# Substitutions in an antibody against a bacterial PIN domain protein

Target, a bacterial PIN domain-containing protein: MRILLDTHVLLWSLGQPEHLPRDQRDTLCRRENEVYFSAASIWEIAIKTGLKRFGFNCRPDDIAAAARETGFTELPVLARQASQVAQLPPIHGDPFDRLLIAQAMTVRATFVTADAMLWRYGALVQVI

Starting antibody Fv: VH: EVQLQQSGTVLARPGASVKMSCEASGYITENDWMHWVKQRPGQGLEWIGAIGPSTGTASYIQKFKGKAKLTAVTSTTSVYMELSSLTNEDSAVYYCTLHSVLEDNIYWGQGTLVTVSA VL: EIVLTQSPVTLSVTPGDSVSLSCRASRDISYMVHWFQQTSHESPRLLIKYASELASGIPSRFSGSGSGTDFTLSINSVETEDFGMYFCQQVYRLPLTFGGGTKLEIK

Folding the sequences together gives this model.
Amino acid sequence: MRILLDTHVLLWSLGQPEHLPRDQRDTLCRRENEVYFSAASIWEIAIKTGLKRFGFNCRPDDIAAAARETGFTELPVLARQASQVAQLPPIHGDPFDRLLIAQAMTVRATFVTADAMLWRYGALVQVI
Amino acid sequence: EVQLQQSGTVLARPGASVKMSCEASGYITENDWMHWVKQRPGQGLEWIGAIGPSTGTASYIQKFKGKAKLTAVTSTTSVYMELSSLTNEDSAVYYCTLHSVLEDNIYWGQGTLVTVSA
Amino acid sequence: EIVLTQSPVTLSVTPGDSVSLSCRASRDISYMVHWFQQTSHESPRLLIKYASELASGIPSRFSGSGSGTDFTLSINSVETEDFGMYFCQQVYRLPLTFGGGTKLEIK
Repeated sequence: MRILLDTHVLLWSLGQPEHLPRDQRDTLCRRENEVYFSAASIWEIAIKTGLKRFGFNCRPDDIAAAARETGFTELPVLARQASQVAQLPPIHGDPFDRLLIAQAMTVRATFVTADAMLWRYGALVQVI
Repeated sequence: EVQLQQSGTVLARPGASVKMSCEASGYITENDWMHWVKQRPGQGLEWIGAIGPSTGTASYIQKFKGKAKLTAVTSTTSVYMELSSLTNEDSAVYYCTLHSVLEDNIYWGQGTLVTVSA
Repeated sequence: EIVLTQSPVTLSVTPGDSVSLSCRASRDISYMVHWFQQTSHESPRLLIKYASELASGIPSRFSGSGSGTDFTLSINSVETEDFGMYFCQQVYRLPLTFGGGTKLEIK
């Protein structure tokens, strides 16, 4: 199956895997699963690191490199994905989450998140 | 417009398993959630879990993890719930519901009565 | 898991009375509460969505209010078909949960 990680799940999978349930860690390691990370997550990290909102300093390039070395595939942001955000229900205002969800819809990936509020975007959302 | 048709009444013995179905018709999307709810006679509603019919993504409340298993056939509007290791406590009506993301509405099936007796 | 506590458990009234049913959440859930009615042997039906929005086809004597942790379903001038069970449900986050219900019965 195709899997798109939200930004926090990406960071946990790379540096703090104990925050992930065991079944999710196992799922991310299965060979038949294609695990993606979005360029939008790297952008979010760059912005929030500059504002020190993640509670640590990390270089976005280092995160992207680590994701690729782990075997995750980068998902670029395309115009058709960004435009799909307009079709999302107005559930919440986080522009990064909304873009990631639109990307997941466009590429038909399961969006893995720790934010249980995102369930309302549809069954493509897997809350851990 | 949306209609949910559930499978018929089940009589089962303790320790057995039962599998029931819920089929949706009308205008539904691949991304809508199908939920399952338990109601014992004279008692309230308990949420069991939900599944996306096209995605197979499932979520359960802790009480029903290991008791209930939700499945779907990947190209269909039908979902299934299997209850295992049945006891008298599992005797109830089980409803399926559809939470439509686009229509902002909730549809209920007619319920499946499960009776567990020796 | 978010706990919803409904009160009273049972409410006995005469047709024509106006009533209020309470649903309290164990944490802030914004306005993310639905109300369902279940009358005699039928499946539940949606009455109020998102704390205050009247569902399609529901009589205007039903209304909902509240946000955060305290929510109220009001019935203005109860009719004989209104007797039955009333449940709140939080739709804020998974897993979803129901309140224990309030039975509205004829006095």

The site combines helical residues, including Trp119 and Arg120, with loop residues such as Pro89, Arg108 and Gly122 to Leu124. H: and L: mark the antibody's heavy and light chains, each numbered sequentially; unprefixed residues belong to the target. All structures and binding effects here are computed, and none has been tested experimentally.

## Step 1: H:p.Thr29Phe

H:Thr29, in CDR-H1, has no steady target contact. Would phenylalanine tighten or loosen the grip?

Result: Tighten it greatly, the prediction says. H:Phe29 packs against Met105, probably supplying nonpolar contact beyond threonine's reach. H:Trp33 gains a hydrogen bond to the Gly122 backbone, while H:Asn31 loses several contacts. This becomes the working design.

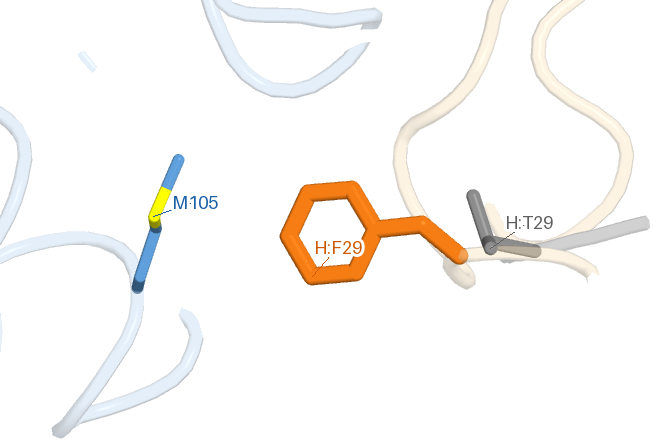
H:p.Thr29Phe beside Met105, with the old side chain gray, the new one orange and target residues blue. Throughout, dashed lines are the polar contacts of just the one model drawn; only those that persist from model to model count as bonds in the text.

## Step 2: L:p.Tyr31Asn

L:Tyr31, in CDR-L1, hydrogen-bonds to the Ile91 backbone. Does asparagine tend to improve or spoil binding?

Result: It seems to do neither in the model. That bond disappears, but Arg120 gains a salt bridge with H:Asp104 and a hydrogen bond with L:Tyr50, which may compensate. Tyrosine stays.

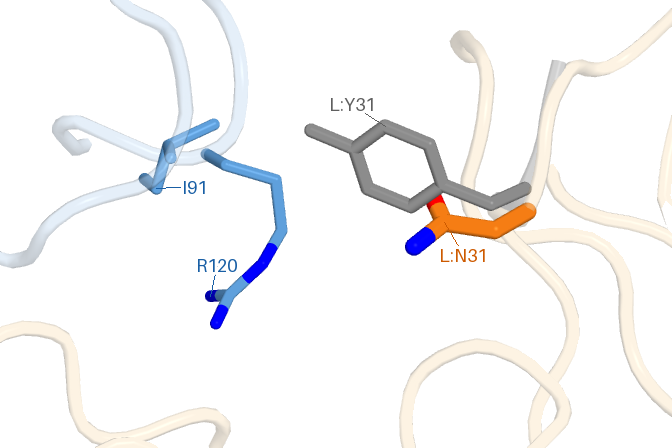
L:p.Tyr31Asn with Ile91 and Arg120.

## Step 3: L:p.Tyr50Phe

In the working design, L:Tyr50 of CDR-L2 only grazes Ile91 and Arg120. Does binding survive a change to phenylalanine intact?

Result: No, it is predicted to weaken sharply, and no reliable pose emerges. Only a hydroxyl is removed, suggesting that a polar group near Arg120 matters more than the faint contacts imply. Tyrosine stays.

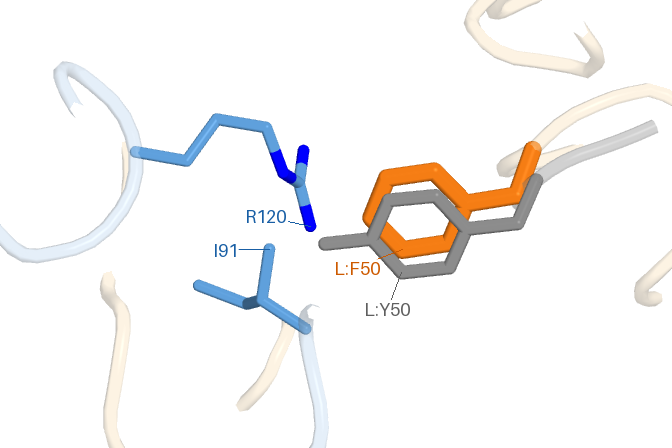
L:p.Tyr50Phe with Ile91 and Arg120.

## Step 4: L:p.Tyr50Leu and L:p.Leu94Gln

L:Tyr50 skims Ile91 and Arg120, while L:Leu94 of CDR-L3 rests against Trp119. Tighter or looser binding with leucine and glutamine, respectively?

Result: Much looser, by prediction, with no dependable placement. Losing the hydroxyl or putting a polar amide against Trp119 could each be responsible. Neither substitution is kept.

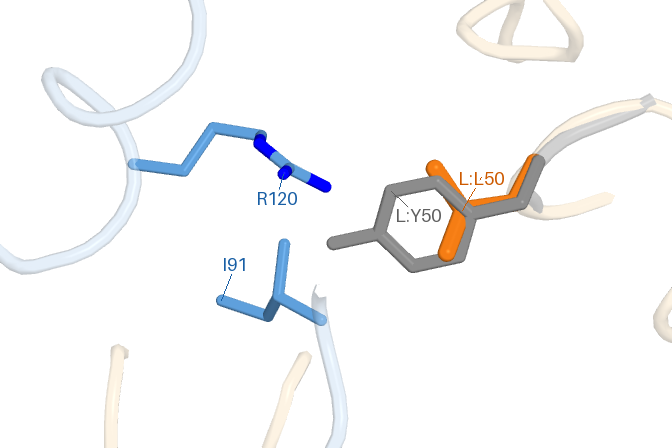
L:p.Tyr50Leu laid onto the earlier pose, with Ile91 and Arg120.

## Step 5: H:p.Glu30Gln and H:p.Leu102Ser

H:Glu30 of CDR-H1 forms a salt bridge with Arg108, and H:Leu102 of CDR-H3 brushes Gln87. Is replacing them with glutamine and serine likely to improve, impair or maintain binding?

Result: Predicted to impair it severely, leaving the pose uncertain. Glutamine lacks the charge for the salt bridge, and serine removes nonpolar bulk, but their effects cannot be separated. Both are dropped.

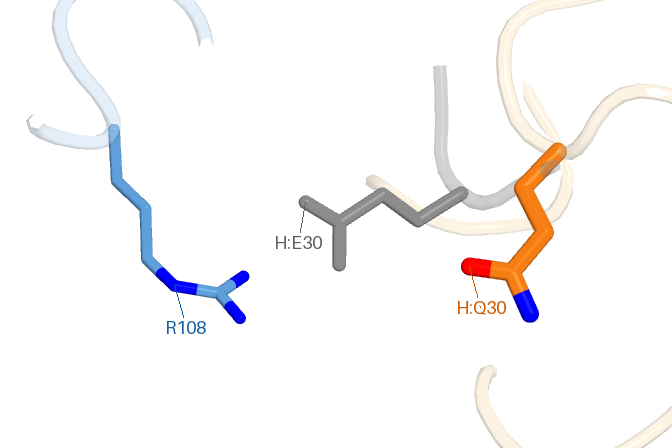
H:p.Glu30Gln with Arg108.

## Step 6: H:p.Asn31Tyr

H:Asn31, in CDR-H1, touches Leu124 and shares a backbone-to-backbone hydrogen bond with Ala123. Should I worry that tyrosine might wreck binding?

Result: No, it is expected to enhance it. H:Tyr31 keeps both contacts and adds Met105 and Gly122, so its ring appears to cover this largely nonpolar patch better. Arg120 gains bonds to H:Asp104 and L:Tyr50 but loses contact with L:Met32. The working design takes this substitution.

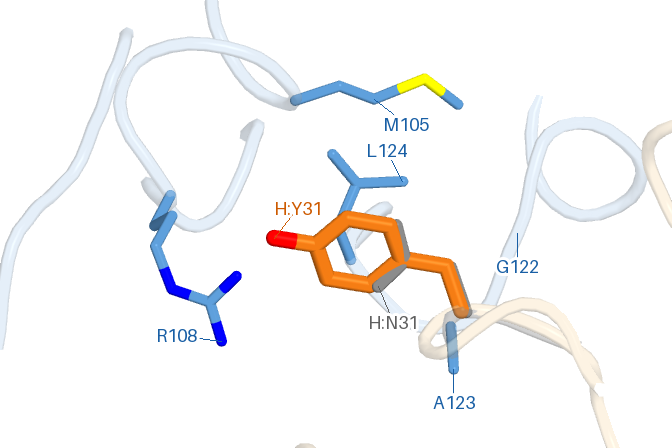
H:p.Asn31Tyr with Met105, Arg108, Gly122, Ala123 and Leu124.

## Step 7: H:p.Thr57Glu

H:Thr57, in CDR-H2, lies just within reach of Ala123. Would glutamate tighten or loosen the grip?

Result: Loosen it greatly in the model, which finds no convincing pose. The slight original contact does not explain this; a negative charge may be poorly accommodated here. Threonine stays.

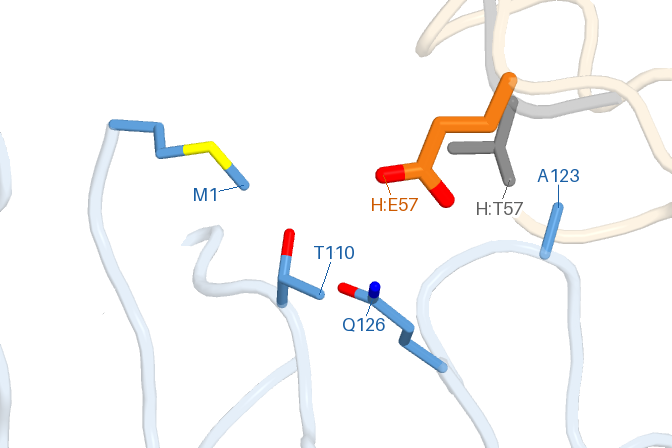
H:p.Thr57Glu laid onto the earlier pose, with Met1, Thr110, Ala123 and Gln126.

## Step 8: H:p.Leu102Glu

H:Leu102 makes only glancing contact with Gln87. Does glutamate tend to improve or spoil binding?

Result: It is predicted to spoil it badly. H:Glu102 finds no steady partner. Although L:Tyr50 now packs against Arg120, H:Asp104 loses Pro89 and L:Tyr31 loses its bond to Ile91. Leucine may support the shape of CDR-H3, which would also fit step 5. It stays.

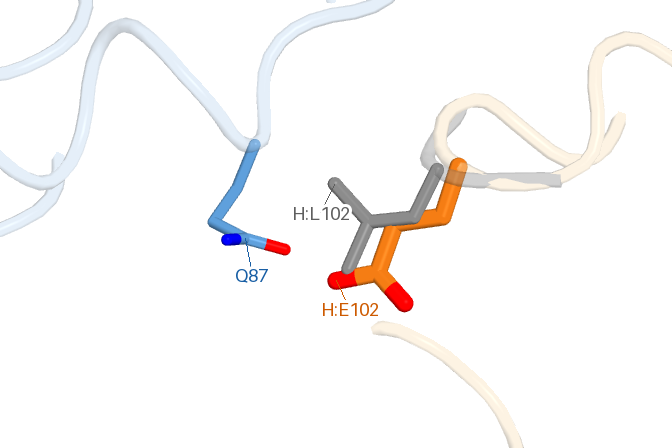
H:p.Leu102Glu with Gln87.

## Step 9: L:p.Tyr50Ser and L:p.Arg93Lys

L:Tyr50 now hydrogen-bonds to Arg120, and L:Arg93 of CDR-L3 lies against Ala116. Does binding survive serine and lysine at these positions?

Result: Yes, and predicted binding improves. Both contacts persist, while L:Met32 and L:Val91 gain packing against Arg120. Unlike phenylalanine or leucine, serine retains a hydroxyl, and its small size may let neighbors close in. Neither substitution can be credited alone, and both enter the working design.

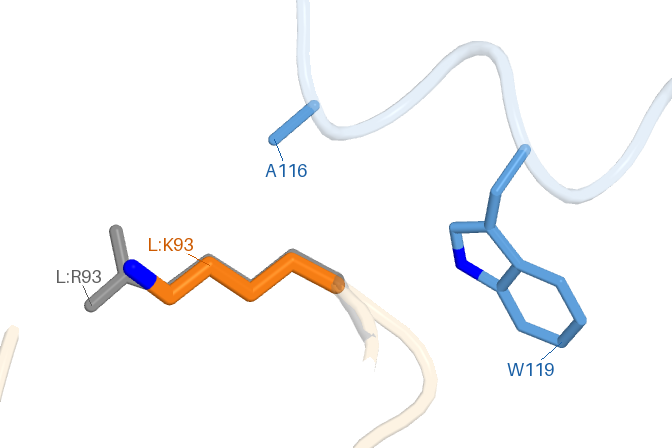
L:p.Arg93Lys with Ala116 and Trp119.

## Step 10: H:p.Tyr31Arg and H:p.Gly52Phe

H:Tyr31 covers Met105, Gly122 and Leu124 and bonds to the Ala123 backbone; H:Gly52 of CDR-H2 scarcely meets Ala123. Tighter or looser binding with arginine and phenylalanine, respectively?

Result: Far looser, as computed, with no trustworthy pose. Arginine may suit the nonpolar patch poorly, or phenylalanine may crowd the space glycine leaves. Both are discarded.

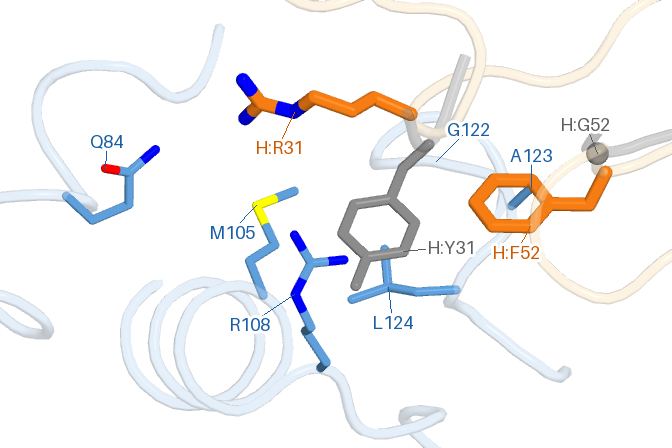
H:p.Tyr31Arg and H:p.Gly52Phe laid onto the earlier pose, with Gln84, Met105, Arg108, Gly122, Ala123 and Leu124.

## Step 11: L:p.Ser30Arg

L:Ser30, in CDR-L1, has no lasting target contact. Is arginine likely to improve, impair or maintain binding?

Result: Predicted to maintain it. L:Arg30 reaches Met117, but this adds little, perhaps because L:Tyr92 already packs there. Serine stays.

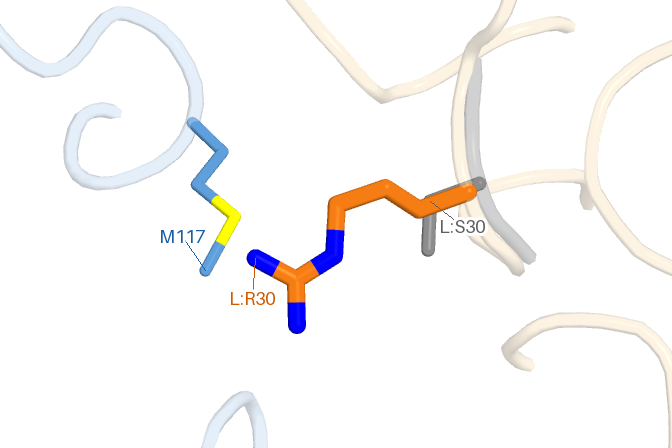
L:p.Ser30Arg with Met117.

## Step 12: H:p.Tyr31Gly

H:Tyr31 combines packing on Met105, Gly122 and Leu124 with its backbone bond to Ala123. Should I worry about replacing it with glycine?

Result: Yes, binding is predicted to worsen greatly. The backbone bond survives, but the packing vanishes, and H:Thr55 loses contact with Ala123. This supports the ring as the source of step 6's gain, though glycine may also loosen the loop. Tyrosine stays.

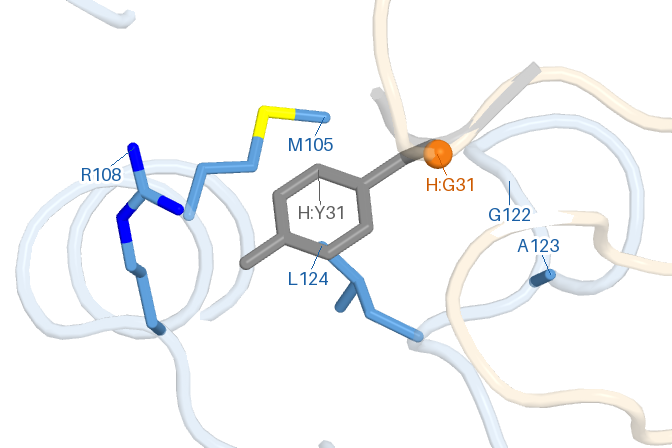
H:p.Tyr31Gly with Met105, Arg108, Gly122, Ala123 and Leu124.

## Step 13: L:p.Lys93Glu

L:Lys93 packs against Ala116. Would glutamate tighten or loosen the grip?

Result: Neither, in the model. L:Glu93 only brushes Ala116 and Trp119. Tolerance of a charge reversal suggests this side chain contributes little. Lysine stays.

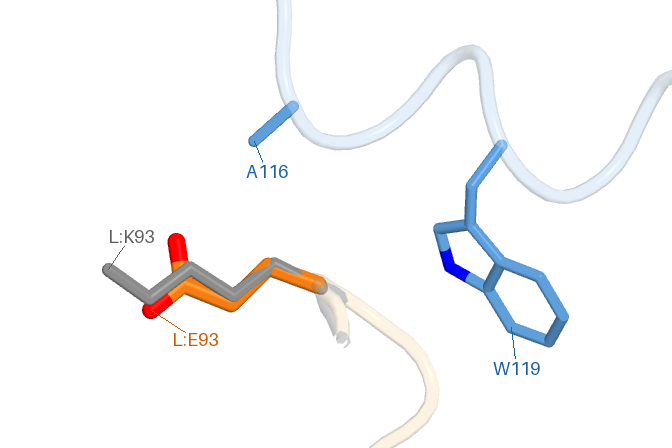
L:p.Lys93Glu with Ala116 and Trp119.

## Step 14: H:p.Thr57Lys and L:p.Ser30Arg

H:Thr57 grazes Ala123, and L:Ser30 has no steady partner. Do lysine and arginine together tend to improve or spoil binding?

Result: They seem to do neither in the prediction. H:Lys57 skims Ala123 and Gln126, and L:Arg30 again meets Met117. These contacts appear peripheral, and neither substitution is kept.

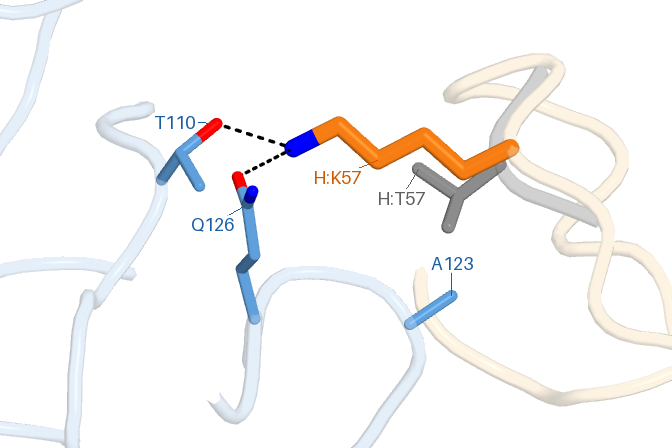
H:p.Thr57Lys with Thr110, Ala123 and Gln126.

## Step 15: H:p.Thr57Lys

Does binding survive intact when lysine alone replaces H:Thr57, with its faint Ala123 contact?

Result: Yes, predicted binding is about unchanged. H:Lys57 lightly touches Thr110, Ala123, Val125 and Gln126. Since a long side chain fits, glutamate's trouble in step 7 more plausibly reflects charge than size. Threonine stays.

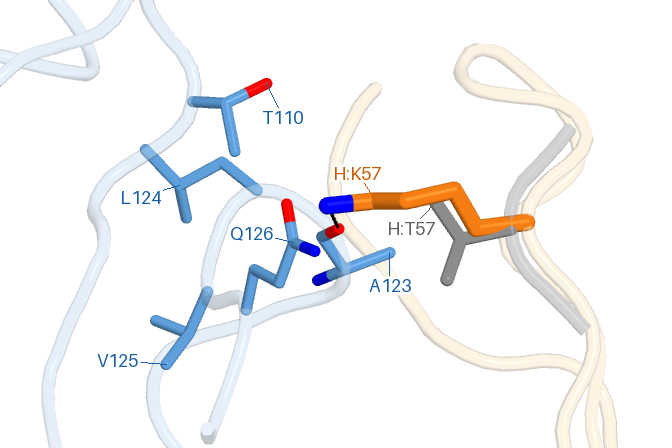
H:p.Thr57Lys with Thr110, Ala123, Leu124, Val125 and Gln126.

## What the target wants from a binder

The best design comes from step 9 and carries H:p.Thr29Phe, H:p.Asn31Tyr, L:p.Tyr50Ser and L:p.Arg93Lys. It is predicted to bind far better than the starting antibody, with a confidently modeled interface.

Final sequence: VH: EVQLQQSGTVLARPGASVKMSCEASGYIFEYDWMHWVKQRPGQGLEWIGAIGPSTGTASYIQKFKGKAKLTAVTSTTSVYMELSSLTNEDSAVYYCTLHSVLEDNIYWGQGTLVTVSA VL: EIVLTQSPVTLSVTPGDSVSLSCRASRDISYMVHWFQQTSHESPRLLIKSASELASGIPSRFSGSGSGTDFTLSINSVETEDFGMYFCQQVYKLPLTFGGGTKLEIK

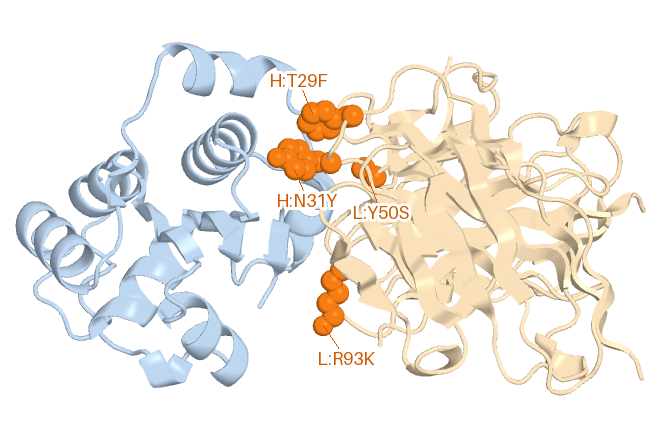
The final complex, with the target pale blue, the antibody pale orange and the changed side chains as orange spheres.

The predictions favor aromatic rings at H:29 and H:31, which cover Met105 and, from H:31, Gly122 and Leu124. Trp119 is surrounded by H:Trp33, H:His35, L:Val91, L:Leu94 and L:Leu96, although none was varied alone. The target's arginines pair with acidic residues, Arg108 with H:Glu30 and Arg120 with H:Asp104. Arg120 also appears to want a hydroxyl at L:50, where serine serves in the best design.

Positions L:30, L:31 and L:93 tolerate the substitutions tried, without a predicted gain. The predictions argue against removing the ring at H:31, a purely nonpolar side chain at L:50, and glutamate at H:57 or H:102. Glutamine at H:30 or L:94, arginine at H:31, phenylalanine at H:52 and serine at H:102 also warrant caution, though each fared poorly only as part of a pair.